Side-chain replacements in a minibinder against a short-chain dehydrogenase

A helical phenylalanine was the only aromatic residue at the chosen site on the target, a short-chain dehydrogenase from the Terrabacteria group. The site also included a largely aliphatic strand, several further helices and their neighbouring loops. All structures and outcomes described here were computed, and none was measured.

Target sequence: MGACEREFGGVDVLVNNAGGDPLLEFDAMSIEENLAILDLNLSAPIALTHLVLAGMLSRGEGHIVNISAMAGRVSFPFTEAYAAAKDGVIGFTRVLRSDYHARGVSASVLILGAIRGAGQGQRTLDDMHRPASSFMAPVEMVTTALLRALDHDQAEIVVMPGPGRLMRSLMDFFPGLGPWMNQRMGVNATLREVQEFKRSKSIVA

Starting binder, 68 residues: MKYLETLAKAVEKAFKAQSGEISLEELLENSKEPDEVRAAIQFNVNIDGKIEPVLIFVDEDGNIRVVA

A model of the two together, with the target as the first chain:
């Protein structure tokens, strides 16, 4: 731990992109499996932030970029623990930025919609030989947002096709909008097919 | 600016490794031991059906080390 902790002391930029979404029904997963989703998607970013923060503060320079998701805002099926963790990352990042920005340490959150060519959803679609849909953002959009956050010190960027900030605001204000759009755009059907495919690949003893 | 572009490329590789488009070995291709660590990126890979978190250190030139 000592040598590894010293290397964290030199980190100027931390990107927390760890996380996974099994796309399994909440009640079909054990409590331990559900809580492990929180560990991967929320506890790990917090722990890594804690490891880098002292060095960043001592230099008066640092930037933490946390990757979140729209799952909780659009009510993506089969994402209860994942959505909880990713929404928690937004709150964590906002307060982190508020507390440390004047001391030279910034924080940004990228709130991702579905990402084409990367992430868990795309891998499953490729295994099913299904094309990405038009609501999925290309991975280049994420890297562009990362650069913008770092270069222009932006606190929060919604990464999805179209006017992402407006869409998130509307879904927050009208909570039924996300589920309605999921149904109308075939999101629910696609995610159910993904779940059935993943379930068929599992070994059940 | 050059460092930011290098970092963005490292993040892009991490996304590709996470999706399975490239392997962790491919992510490290042509990388030397980092000179002085500037960034840390955490992401996941699928190893034998299990999602495993991976942390990498990245230097200014884009050299990468996996932190076990």
């Amino acid at each position: 731990m000592g040598a590894c902790e010293r290397e964290f002391g030199g980190v100027d930029v931390l990107v927390n992109n760890a996380g996974g979404d099994p796309l399994l029904e909440f009640d079909a997963m054990s409590i331990e499996e559900n809580l492990a989703i929180l560990d991967l998607n929320l506890s790990a970013p917090i722990a890594l932030t804690h490891l880098v923060l002292a060095g960043m503060l001592s230099r008066g320079e640092g930037h933490i970029v946390n990757i979140s998701a729209m799952a909780g805002r659009v009510s993506f099926p089969f994402t209860e623990a994942y959505a909880a963790a990713k929404d928690g990352v937004i709150g964590f990042t906002r307060v982190l930025r508020s507390d440390y920005h004047a001391r030279g340490v910034s924080a940004s959150v990228l709130i991702l919609g579905a990402i084409r060519g990367a992430g868990q959803g795309q891998r499953t679609l490729d295994d099913m030989h299904r094309p990405a849909s038009s609501f999925m953002a290309p991975v280049e959009m994420v890297t562009t947002a990362l650069l913008r956050a770092l270069d222009h010190d932006q606190a929060e960027i919604v990464v999805m096709p179209g006017p992402g900030r407006l869409m998130r605001s509307l879904m927050d204000f009208f909570p039924g909008l996300g589920p309605w759009m999921n149904q109308r755009m075939g999101v629910n059907a696609t995610l159910r097919e993904v779940q059935e495919f993943k379930r068929s690949k599992s070994i059940v003893a | 600016m050059k460092y930011l572009e290098t970092l963005a490329k490292a993040v892009e590789k991490a996304f590709k490794a996470q999706s399975g488009e490239i392997s962790l070995e491919e992510l490290l291709e042509n990388s030397k031991e980092p000179d002085e660590v500037r960034a840390a990126i955490q992401f996941n890979v699928n190893i034998d059906g299990k999602i495993e978190p991976v942390l990498i250190f990245v230097d200014e030139d884009g050299n990468i080390r996996v932190v076990a």

In the starting model, the binder's first strand paired through backbone hydrogen bonds with the target segment from Asp12 to Ala18. Its first helix lay against target residues including Val13, Val15, Val139 and Leu146, while its second and third strands reached target Phe8 and Glu7. Each trial altered the baseline, meaning the best binder up to that point, and was compared with it.

Trial 1. Changing tyrosine 3 to tryptophan and phenylalanine 43 to tyrosine reduced predicted binding. Tyr3, in the binder's first helix, had grazed target Val13, whereas Trp3 found no lasting contact. On the first strand, Phe43 had lightly touched target Asn17 and Ala18, and Tyr43 brushed only the former. Such marginal contacts did not readily explain the decline, and neither replacement was kept.

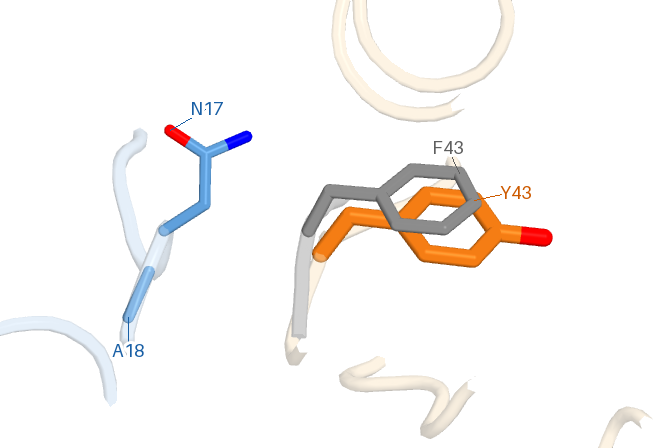
Phenylalanine 43 to tyrosine beside target Asn17 and Ala18, with the old side chain in gray, the new one in orange and target residues in blue. Dashes in these pictures mark polar contacts in a single prediction; a bond that most other predictions lack is treated as absent in the text.

Trial 2. The replacement of isoleucine 41 to glutamate improved the modelled interface. Ile41, on the binder's first strand, had rested against target Val15. Glu41 preserved that contact and also lay against target Asn17, forming a hydrogen bond with it. Glutamate probably suited this boundary because its methylene groups could cover the valine while its carboxylate reached a polar partner. This design became the baseline.

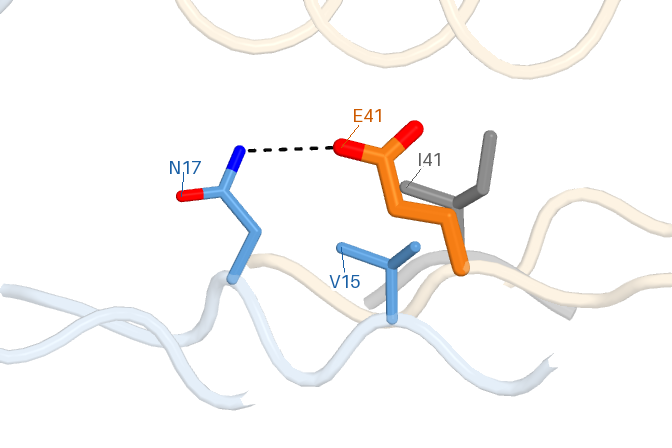
Isoleucine 41 to glutamate, with target Val15 and Asn17.

Trial 3. Phenylalanine 57 to tryptophan gave a far poorer predicted binder. From the binder's second strand, Phe57 had contacted target Cys4, Glu7 and Phe8. Trp57 stayed against the latter two but exchanged target Cys4 for Val11. The larger ring may have fitted this surface badly, although the modest shift did not account for so large an effect. Phenylalanine was retained.

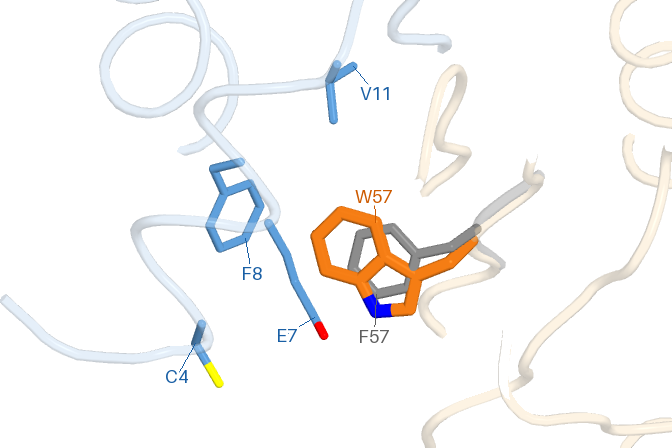
Phenylalanine 57 to tryptophan, with target Cys4, Glu7, Phe8 and Val11.

Trial 4. With alanine 40 to proline and arginine 65 to glutamate, the predicted effect was strongly negative. The variant could not be placed reliably on the target. Binder Ala40 had made backbone hydrogen bonds with target Val13 and Val15, a pairing that proline, lacking an amide hydrogen, would probably disrupt. On the binder's third strand, Arg65 had formed a salt bridge with target Glu7, which glutamate might instead repel. Either replacement could have been responsible, and both were discarded.

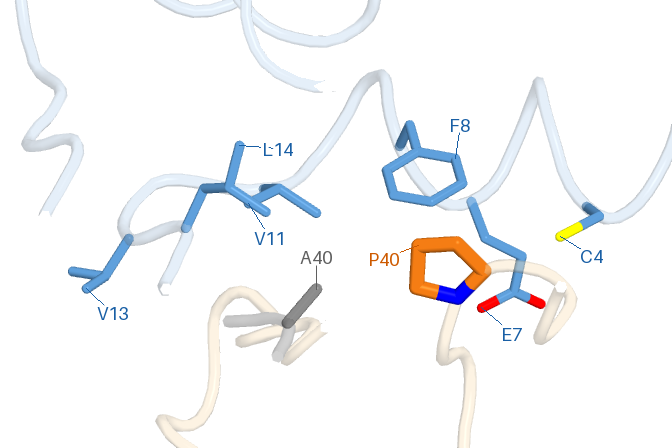
Alanine 40 to proline, with the variant laid onto the earlier design's pose, near target Phe8, Val11, Val13 and Leu14.

Trial 5. The variant carrying phenylalanine 15 to lysine and glutamine 42 to asparagine was predicted to bind much more weakly. Phe15, in the binder's helix, had nestled among target Leu112, Ile115, Ala118, Val139 and Val142. Lys15 hydrogen-bonded to target Asn17 but gave up Leu112, Ile115 and Val142. Binder Asn42 preserved the strand pairing and the contact with target Leu48, adding one with Asn16. Removing the ring from a hydrophobic patch seemed the likelier cause, though it was not tested alone. The baseline stood.

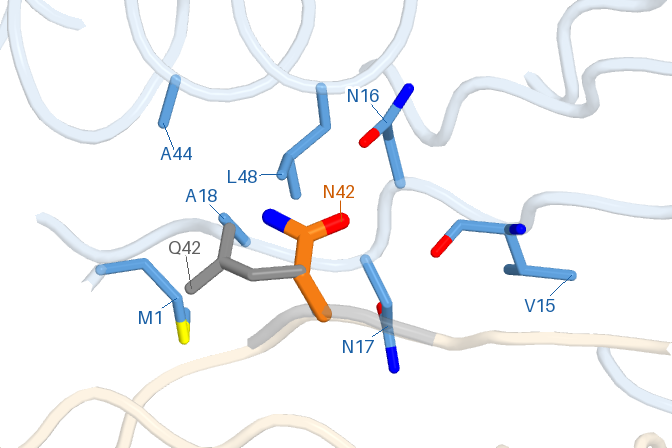
Glutamine 42 to asparagine, with target Val15, Asn16, Asn17, Ala18, Ala44 and Leu48.

Trial 6. After alanine 8 to serine and glutamate 21 to lysine, the modelled interface deteriorated sharply. Ser8 in the binder's helix met target Leu147, as alanine had. In a binder loop, Lys21 settled against target Gly117, which glutamate had only skimmed. A hydroxyl beside leucine may have been unfavorable, but the contacts left the size of the loss unexplained. Neither replacement was carried forward.

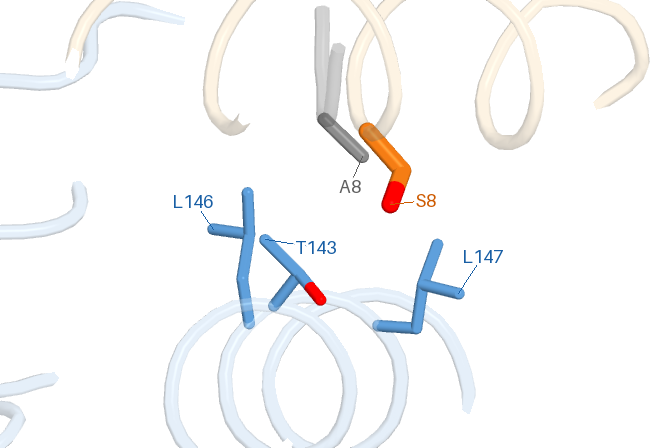
Alanine 8 to serine, with target Thr143, Leu146 and Leu147.

Trial 7. Combining alanine 39 to methionine with leucine 55 to alanine greatly reduced predicted binding. Met39, on the binder's first strand, touched target Val13 just as alanine had. On the second strand, Leu55 had leaned against target Phe8, whereas Ala55 had no persistent partner. Uncovering that ring plausibly contributed, although a cost from the bulkier methionine could not be excluded. Both replacements were dropped.

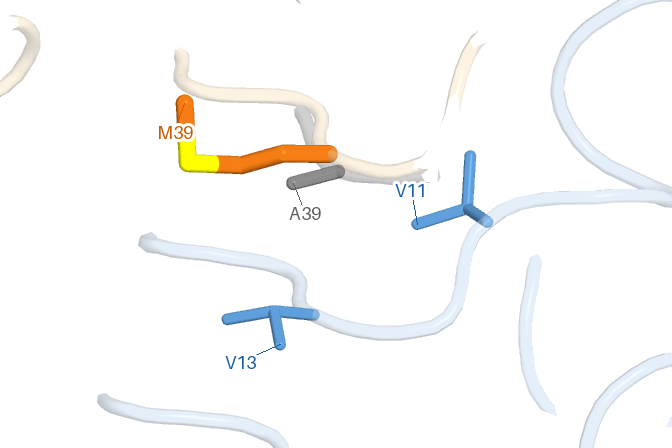
Alanine 39 to methionine, with target Val11 and Val13.

Trial 8. Valine 11 to leucine produced a poorer predicted binder. In the binder's helix, Val11 had contacted target Thr143 and Leu146, and leucine kept only the latter. Nearby, binder Leu7 parted from target Val15 and binder Glu12 from target Val139, while new contacts appeared elsewhere. This pattern suggested that the longer side chain had nudged the helix. Valine remained.

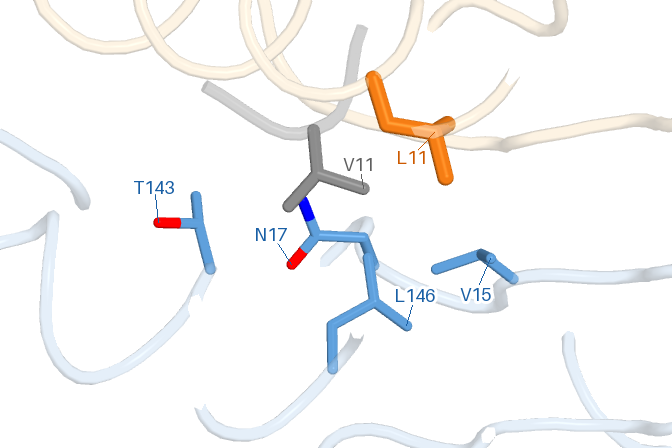
Valine 11 to leucine, with target Val15, Asn17, Thr143 and Leu146.

Trial 9. Arginine 38 to lysine left predicted binding essentially unchanged. On the binder's first strand, both residues made backbone hydrogen bonds with target Asp12 and Val13 and a salt bridge with that aspartate. Either positive side chain apparently served, and the baseline kept arginine.

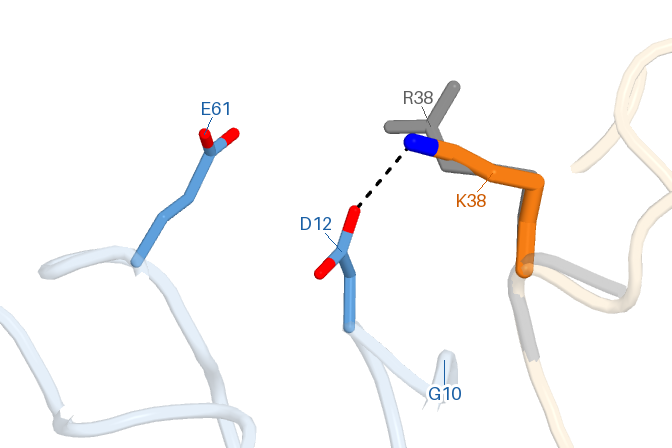
Arginine 38 to lysine, with target Gly10, Asp12 and Glu61.

Trial 10. With alanine 17 to valine and isoleucine 51 to glutamate, the predicted effect was positive. Ala17 in the binder's helix had scarcely reached target Arg123, whereas Val17 and its neighbour Gln18 now hydrogen-bonded to it through their backbones. On the binder's second strand, Glu51 maintained isoleucine's contact with target Leu40 and added a hydrogen bond to Gln120. The gain may have come from polar bonds added without sacrificing packing, but it could not be assigned to either replacement. Both entered the baseline.

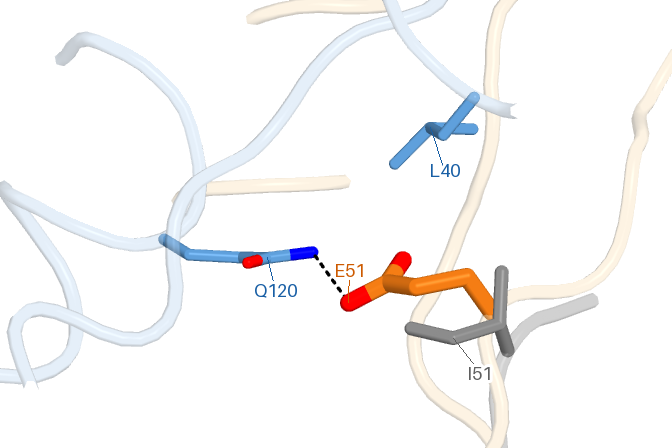
Isoleucine 51 to glutamate, with target Leu40 and Gln120.

Trial 11. Following alanine 40 to isoleucine and glutamate 41 to valine, the modelled interface deteriorated. Binder Ile40 kept the strand pairing and extended its packing from target Val11 to Phe8 and Leu14, but binder Leu55 lost touch with target Phe8. Binder Val41 still met target Val15 but no longer touched or hydrogen-bonded to Asn17. Crowding at the target's ring, the missing bond or both may have outweighed the added packing. The pair was not adopted.

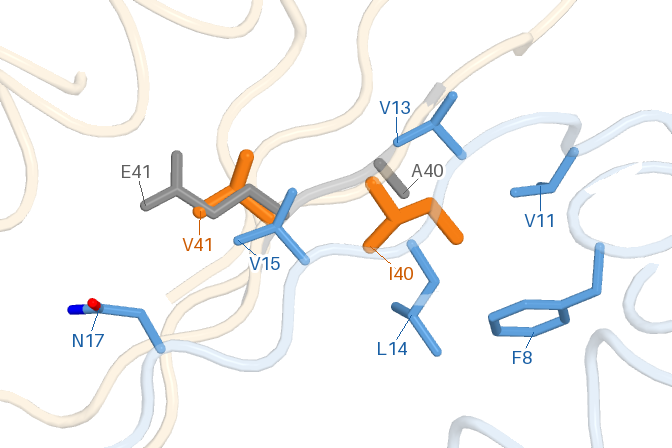
Alanine 40 to isoleucine and glutamate 41 to valine, with target Phe8, Val11, Val13, Leu14, Val15 and Asn17.

Trial 12. Changing glutamate 12 to lysine reduced predicted binding. Glu12, in the binder's helix, had rested on target Val139, close to the like charge of Glu140. Lys12 kept the valine contact, formed a salt bridge with target Glu140 and reached Thr143, which binder Val11 ceased to touch. These seemingly favorable contacts did not explain the outcome. Glutamate stayed.

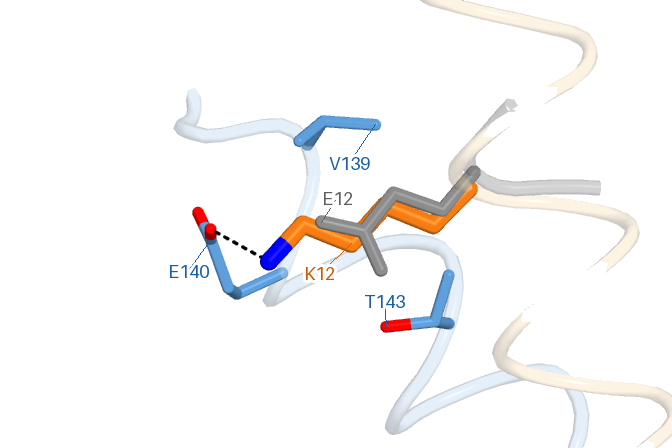
Glutamate 12 to lysine, with target Val139, Glu140 and Thr143.

Trial 13. Glutamate 12 to lysine together with phenylalanine 57 to leucine gave a much poorer predicted binder. Binder Lys12 again paired with target Glu140, this time without touching Val139. Binder Leu57 contacted target Glu7 and Phe8, as phenylalanine had. Since the lysine alone had cost less, the leucine probably added to the loss. With trial 3, this suggested that the size and flat shape of a phenyl ring suited the position. The baseline was unaltered.

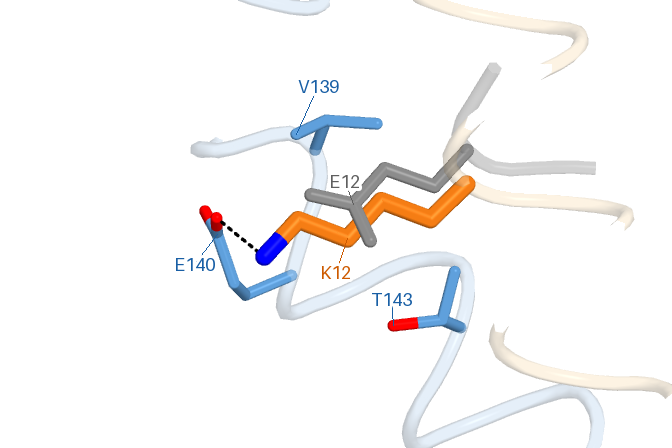
Glutamate 12 to lysine, beside target Val139, Glu140 and Thr143.

Trial 14. The design with arginine 38 to lysine and glutamate 41 to valine was predicted to bind more weakly. Binder Lys38 held its backbone pairing but here lacked the salt bridge to target Asp12. Binder Val41 again kept target Val15 and lost Asn17. Because the lysine had been neutral in trial 9, the valine was the likelier cause, though the absent salt bridge may have contributed. Neither was retained.

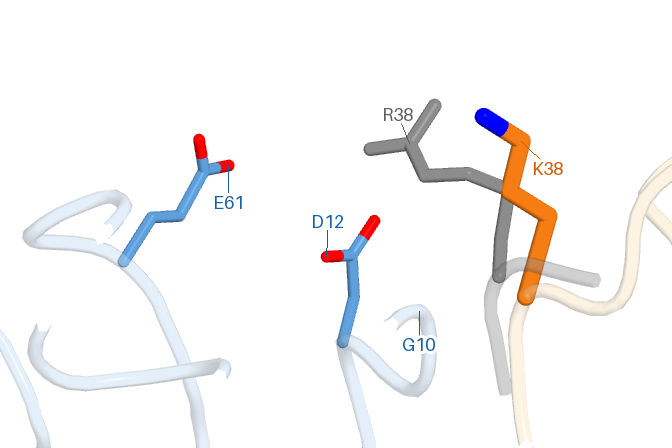
Arginine 38 to lysine, beside target Gly10, Asp12 and Glu61.

Trial 15. Asparagine 44 to threonine had a negative predicted effect. On the binder's first strand, both residues hydrogen-bonded to the backbone of target Gly19, but only asparagine also lay against target Leu40. The shorter, branched threonine perhaps could not serve both partners, and it was set aside.

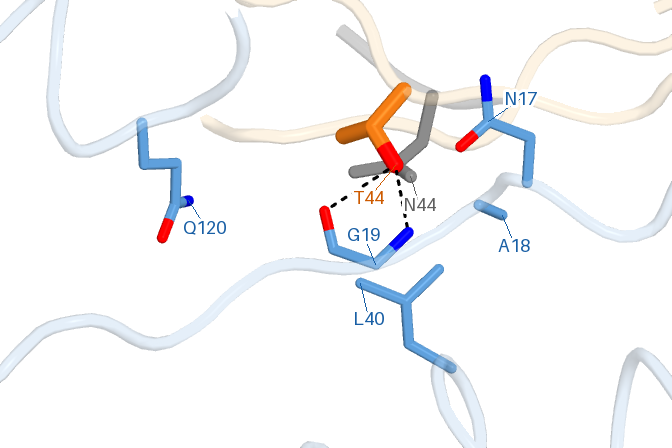
Asparagine 44 to threonine, with target Asn17, Ala18, Gly19, Leu40 and Gln120.

The best design overall came from trial 10 and carried isoleucine 41 to glutamate, alanine 17 to valine and isoleucine 51 to glutamate. It was a better predicted binder than the starting design, and its interface was modelled with confidence.

Final binder: MKYLETLAKAVEKAFKVQSGEISLEELLENSKEPDEVRAAEQFNVNIDGKEEPVLIFVDEDGNIRVVA

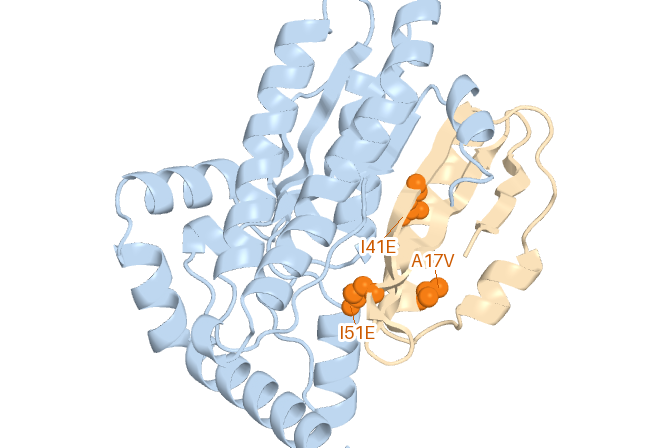
The whole final complex, with the target in pale blue, the binder in pale orange and side chains that differ from the start as orange spheres.

Overall, the predictions favored a binder strand paired with the target's through residues 38, 40 and 42, with a positive side chain at 38 for target Asp12 and a small one at 40. On either side they favored closely sized hydrophobic residues: binder Leu55 and Phe57 against target Phe8, and binder Ala8, Val11 and Phe15 along the target surface from Val139 to Leu147. Where nonpolar and polar groups adjoined, they preferred side chains able both to pack and to hydrogen-bond. The clearest case was binder Glu41 at target Val15 and Asn17, followed by binder Asn44 and, less certainly, Glu51, which was tested only alongside Val17.

The predictions disfavored tryptophan or, probably, leucine at binder position 57, leucine at 11, threonine at 44, purely aliphatic residues at 41 and lysine at 12, despite its salt bridge. Evidence from paired replacements also argued, more tentatively, against proline in the pairing strand, polar residues at 8 or 15, shortening Leu55 and reversing the charge of Arg65 opposite target Glu7.